The target is the HicB-like antitoxin of toxin-antitoxin system domain-containing protein.

Target sequence: MKFPIAIHKDKGSDYGVIVPDFPGCHSWGETIELALTNTIEAIELWVESAIEGGMSVEFKPSTVESLRQNPDYVDAIWAMVDVDPSERAH

Starting nanobody, numbered sequentially along the chain: EVQLVESGGGVVQPGRSLRLSCAASGFTRSFYTLHWVRQAPGKGLEWIGNIFGSWPAEYNPSLKSLVTISRDDSTNTLYLQMNSLRAEDTAIYYCARSEPLGPPFLFGEMYWGKGTLVTVSS

This is the structural model for those sequences.
Amino acid sequence: MKFPIAIHKDKGSDYGVIVPDFPGCHSWGETIELALTNTIEAIELWVESAIEGGMSVEFKPSTVESLRQNPDYVDAIWAMVDVDPSERAH
Amino acid sequence: EVQLVESGGGVVQPGRSLRLSCAASGFTRSFYTLHWVRQAPGKGLEWIGNIFGSWPAEYNPSLKSLVTISRDDSTNTLYLQMNSLRAEDTAIYYCARSEPLGPPFLFGEMYWGKGTLVTVSS
């Protein structure tokens, strides 16, 4: 499944990542490539931890088009990551 | 050294509002997450929400309508505004910091404040 991620870089810092479909799922990287790789791992950990905590997890990816309408994301760089979170949903 | 000090807890009547504060220090990077987490008597830890970098606050969906998280960068203070408080909101409220990688549910990976007790009682 492909999930949108929001990437931000302040001057002099690394790339920070938020994943709107997984509230509180965050990552970062010194490059965009590392940030993308780290975000895949972060999503997998988010799903695993939520299921272990007894939370029912539903996988319904948002679209960049809909998310861009939120002015709080106005400066985001958008990317898509391909993750199969159902492999962690035993 | 990272330091997190909560304040603003106390006894409050149902239906009232309360704002908690967390004075934060010792941070040198913009990419860390500050959380509010609570623990009701005899219950496990419940993640309330967080702020990460310059992004908008994120919330536990079940609490989203009841709380607002904000930060004052000039004082390096994290706030939790709680409205329409109920008896089930009685808990110790913690400010916590985590690394940017991973979910908010990894409570063992957080750096914790001392907590502040909120008691909602008539």

All structures and binding effects here are computed predictions, not measurements.

## Step 1: position 102

Changing G to P at position 102 in the binder's CDR3 leaves predicted affinity about the same, so the starting design remains the incumbent. G102 makes a backbone hydrogen bond with target H26, while proline, which has no amide hydrogen, only grazes target L45. New packing between binder P100 and target H26 may offset the loss.

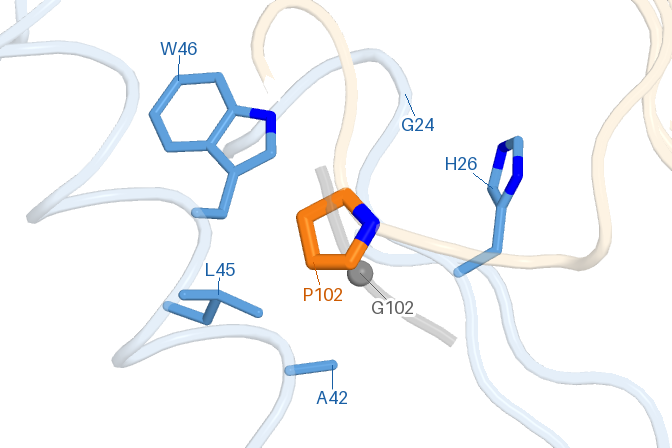
G to P at position 102, with the old residue in gray, the new in orange, and target G24, H26, A42, L45 and W46 in blue. Each close-up shows one of several predicted models, with close polar atoms joined by dashes; the text follows the consensus of the predictions, so the two can differ.

## Step 2: position 50

N to S at position 50 in CDR2 is expected to make little difference and is not kept. Asparagine lightly touches target G24 and H26, and serine only the latter, so there seems little to lose.

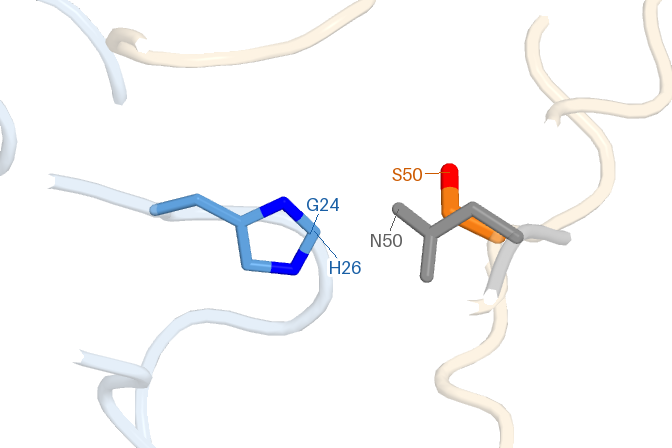
N to S at position 50, beside target G24 and H26.

## Step 3: position 101

With L to G at position 101 in CDR3, predicted affinity holds steady and the incumbent stays. Leucine's packing against target S27 and N38 disappears, and the backbone hydrogen bond to target H26 shifts from binder G102 to G101. The leucine side chain appears dispensable.

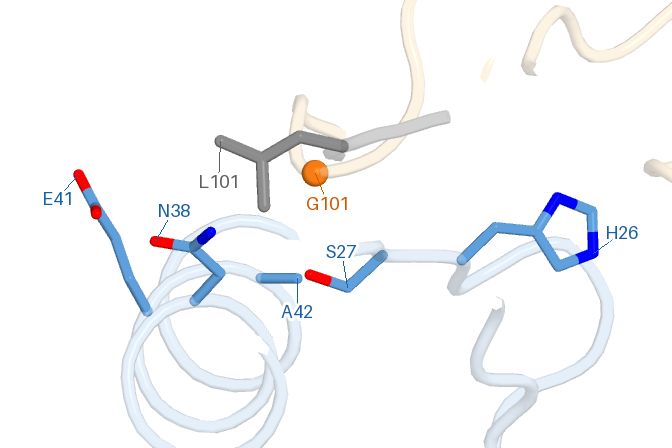
L to G at position 101, with target H26, S27 and N38.

## Step 4: positions 30, 31 and 33

Three CDR1 changes, S to D at position 30, F to L at position 31 and T to L at position 33, are together predicted to boost binding. This variant becomes the incumbent.

Binder residue 30 stays peripheral, near target S13. Residue 31 keeps target D14 but trades Y15 and G16 for W28, a suitable hydrophobic partner for leucine. Residue 33 loses its hydrogen bond to target H26 but still rests against it. No single change can take the credit.

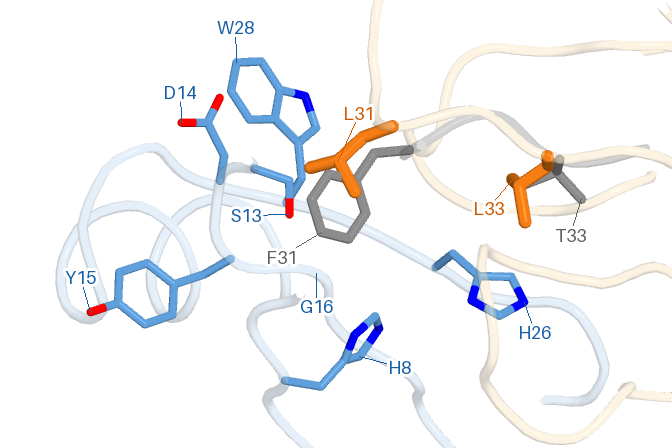
F to L at position 31 and T to L at position 33, with target D14, Y15, G16, H26 and W28.

## Step 5: positions 31, 33 and 105

Combining L to F at position 31, L to T at position 33 and F to G at position 105 makes predicted affinity fall sharply, and none is kept. No reliable binding mode emerges. The first two changes restore starting residues, so suspicion falls on removing the CDR3 ring that lies against target W46, S49, A50 and M55, though that change is not isolated.

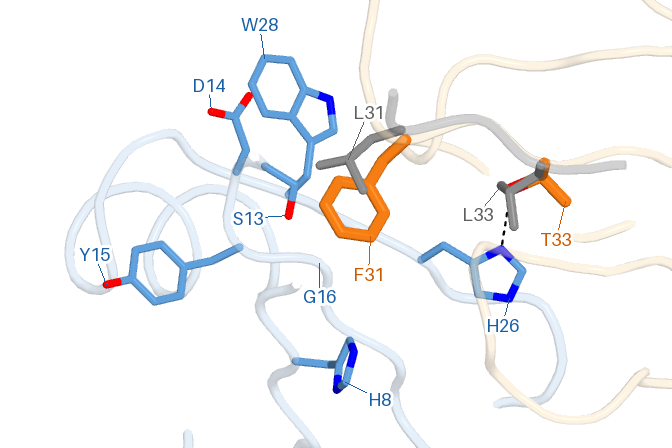
L to F at position 31 and L to T at position 33, near target D14, H26 and W28.

## Step 6: position 55

W to F at position 55 in CDR2 is expected to hurt, so tryptophan stays. Both rings contact target H8, I18 and Y73. Phenylalanine adds target A6 and I7 but loses A76 and cannot donate the indole's hydrogen bond to H8, which may matter in this incumbent.

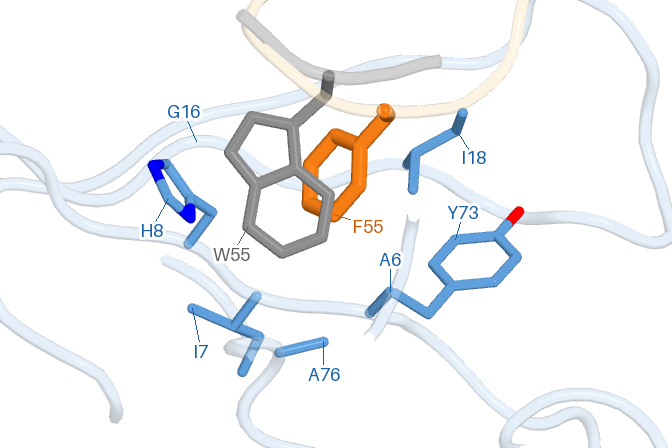
W to F at position 55, among target A6, I7, H8, I18, Y73 and A76.

## Step 7: position 100

P to M at position 100 in CDR3 is predicted to destabilize the complex and is dropped. Proline sits against target S27 and W28, whereas methionine only skims W28. The rigid ring probably helps hold the loop against this target strand.

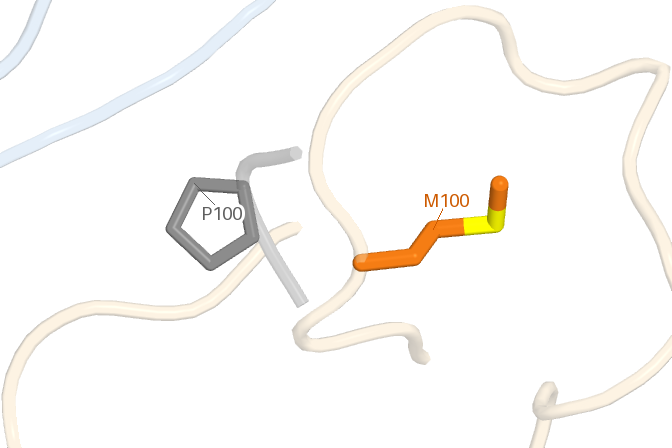
P to M at position 100, with the old binder laid onto the new pose and no target residue close enough to draw.

## Step 8: position 33

L to Y at position 33 is predicted to diminish binding greatly, leaving the incumbent in place. Leucine rests on target H26, but the tyrosine variant cannot be placed with confidence. A large aromatic ring plausibly overfills the space.

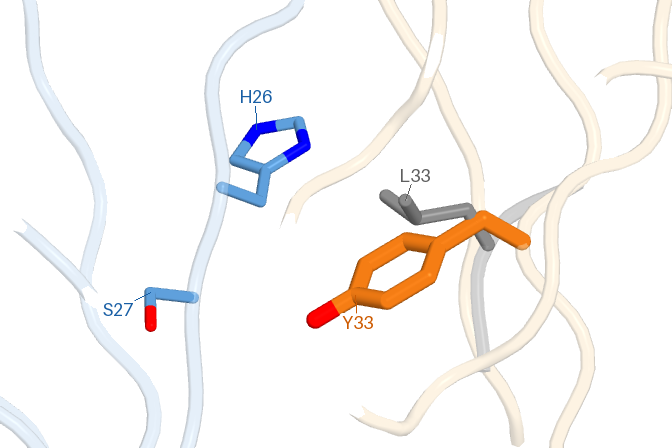
L to Y at position 33, beside target H26 and S27.

## Step 9: positions 30, 55 and 102

With D to S at position 30, W to F at position 55 and G to P at position 102, predicted affinity falls and the incumbent stays. Binder residue 30 remains marginal, while residues 55 and 102 lose their hydrogen bonds to target H8 and H26, respectively. Binder S54 and E58 form new bonds to those histidines, apparently without making up the difference. The result echoes step 6, but the three effects cannot be separated.

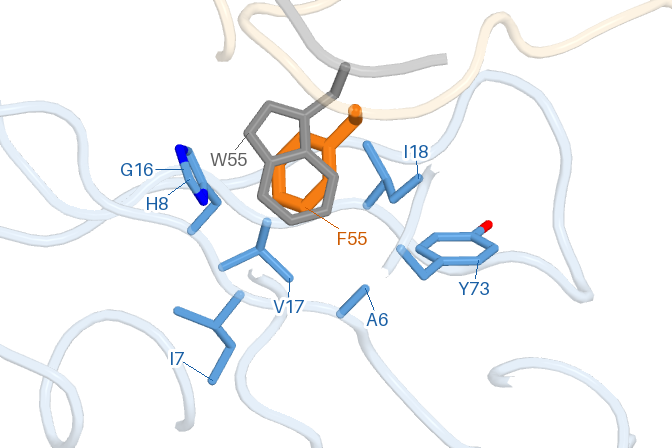
W to F at position 55, with target A6, I7, H8, G16, V17 and I18.

## Step 10: position 33

L to V at position 33 is predicted to stabilize the complex, giving a new incumbent. Both residues contact target H26, but compact valine may leave its neighbors more room: binder E58 gains a hydrogen bond to that histidine. Meanwhile, binder W55 loses its hydrogen bond to target H8.

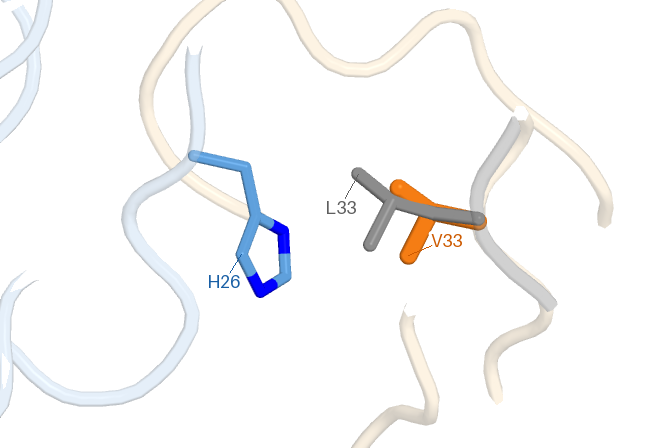
L to V at position 33, against target H26.

## Step 11: positions 55, 59 and 100

W to Y at position 55, Y to W at position 59 and P to S at position 100 are together expected to hurt badly, and all are discarded. Tyrosine at 55 hydrogen-bonds to the backbone of target A6, H8 and G16 but loses Y73 and A76. Binder residue 59 hardly reaches target P23 either way, and serine gives up proline's packing on target W28. Lost packing may outweigh the new polar contacts, though no single cause is established.

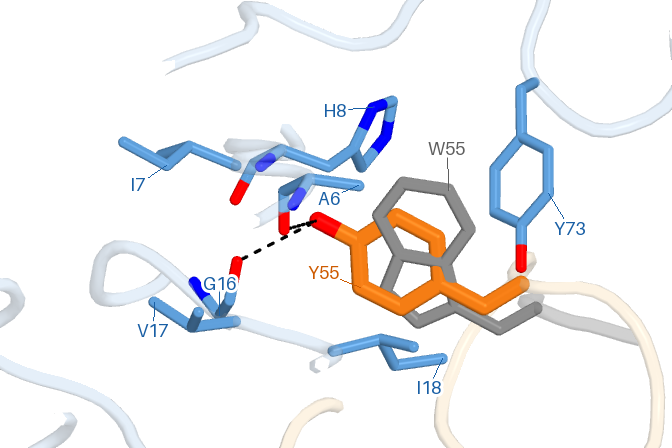
W to Y at position 55, among target A6, H8, G16, I18 and Y73.

## Step 12: position 33

After V to I at position 33, predicted affinity falls, so valine stays. Isoleucine still meets target H26, but binder E58 and L101 lose their packing on target G24 and W28. Even one extra carbon may disturb the surrounding fit.

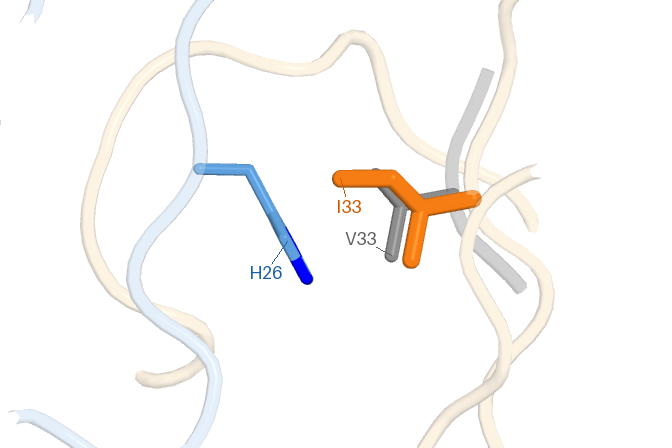
V to I at position 33, against target H26.

## Step 13: positions 55, 104 and 105

Together, W to V at position 55, P to L at position 104 and F to M at position 105 are predicted to destabilize the complex severely. The incumbent stays, and the variant has no dependable modelled arrangement. In the incumbent, W55 covers the target strands around H8 and I18, P104 meets target G24, and F105 lies on the target helix at W46. Disturbing all three patches is probably too much, but their shares are unknown.

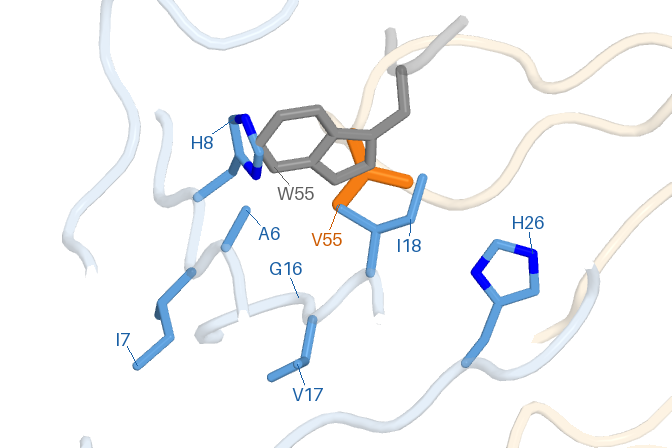
W to V at position 55, with target A6, I7, H8 and I18.

## Step 14: position 29

R to Y at position 29 in CDR1 is predicted to diminish binding drastically and is not kept. Arginine has no consistent target contact, yet the tyrosine variant finds no convincing placement. The contacts do not explain this result.

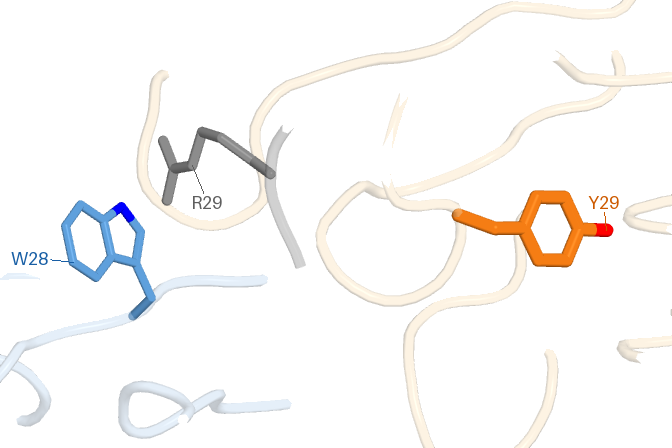
R to Y at position 29 near target W28, with the variant laid onto the earlier design's pose.

## Step 15: position 101

L to N at position 101 is expected to help and joins the incumbent. Leucine lies against target W28, whereas asparagine only brushes target H26 and L45, so added contact does not account for the gain. A small polar residue may simply suit this part of the loop.

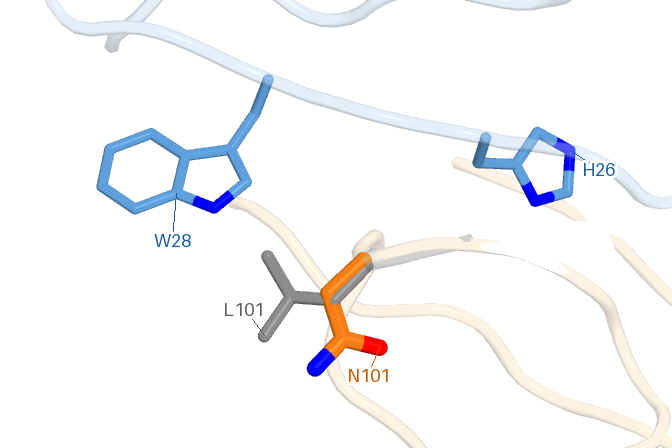
L to N at position 101, near target H26 and W28.

## Step 16: position 56

P to G at position 56 in CDR2 leaves predicted affinity essentially unchanged, and proline stays. Its contacts with target D72 and Y73 vanish, but binder S54 gains a hydrogen bond to target D10 and binder W55 reaches target K9 and D10. The loop seems to compensate by shifting.

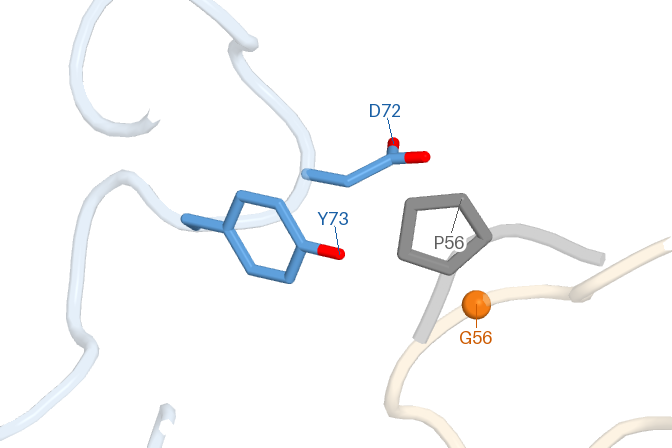
P to G at position 56, beside target D72 and Y73.

## Step 17: position 55

With W to F at position 55, predicted affinity rises, and this variant becomes the incumbent. Phenylalanine keeps target A6, I7, H8, I18 and Y73, loses A76, and adds G16 and V17. Binder E58 also gains packing on target I18 and a hydrogen bond to the backbone of target G24.

The same change is expected to hurt in step 6, but the binder now carries V33 and N101, and its tryptophan has no hydrogen bond to target H8 to forfeit. That may let the smaller ring's fit against the strands pay off.

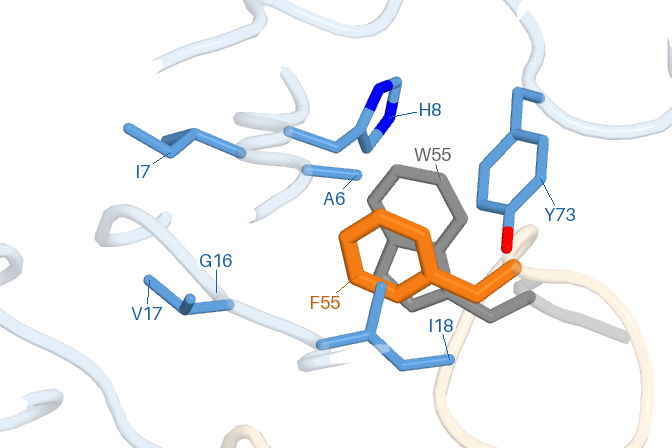
W to F at position 55, among target A6, I7, H8, G16, V17, I18 and Y73.

## Step 18: position 55

F to R at position 55 is predicted to diminish binding, so phenylalanine stays. Arginine forms a salt bridge with target D10 but retains packing only on target H8 and I18. The charge pair seems a poor exchange for broad aromatic coverage.

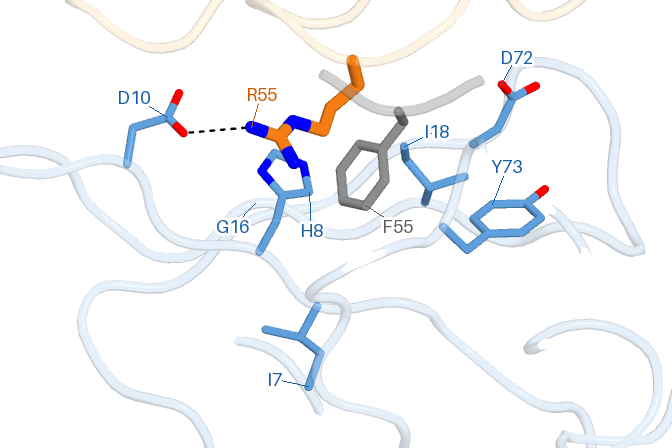
F to R at position 55, with target H8, D10, I18 and Y73.

## Step 19: position 52

F to L at position 52 in CDR2 is expected to hurt and is not kept. Both side chains touch target G16 and H26, but with leucine, binder L31 loses target W28 and binder F55 loses target A6 and I7. The ring may brace those neighbors.

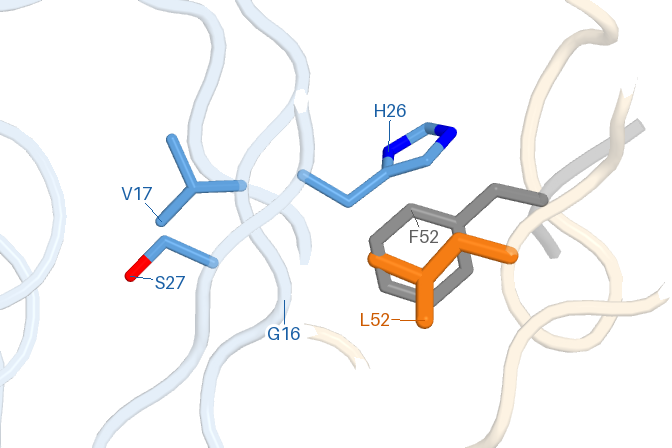
F to L at position 52, beside target G16 and H26.

## What the predictions favor

The best design overall is the incumbent from step 17: EVQLVESGGGVVQPGRSLRLSCAASGFTRDLYVLHWVRQAPGKGLEWIGNIFGSFPAEYNPSLKSLVTISRDDSTNTLYLQMNSLRAEDTAIYYCARSEPNGPPFLFGEMYWGKGTLVTVSS

It differs from the start by D30, L31, V33, F55 and N101, and its predicted affinity is far higher, with a confidently modelled interface.

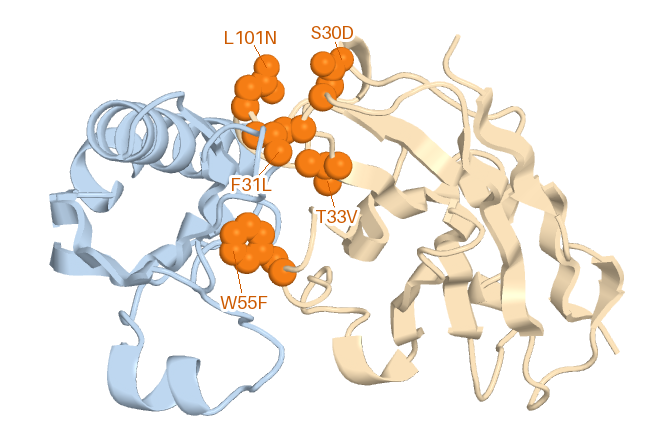
The final complex, with the target pale blue, the binder pale orange and the side chains that differ from the start as orange spheres.

The predictions favor aromatic binder residues against the target's strands: F55 across A6 to H8 and G16 to I18, and F52 against G16 and H26. Whether F or W suits position 55 depends on the rest of the binder. Target H26 is best served by compact, nonpolar V33, with hydrogen bonds from binder E58 and the G102 backbone. Binder L31 and rigid P100 cover target W28, while binder P103 and F105 supply hydrophobic rings to the target helix around W46, although neither is tested alone. Position 101 favors asparagine over leucine, and positions 50, 56 and 102 tolerate the single changes tried.

The predictions argue against residues larger than valine at binder position 33, leucine at 52, arginine at 55, methionine at 100 and tyrosine at 29. Removing the ring at 105 also looks risky, on the evidence of combined changes only.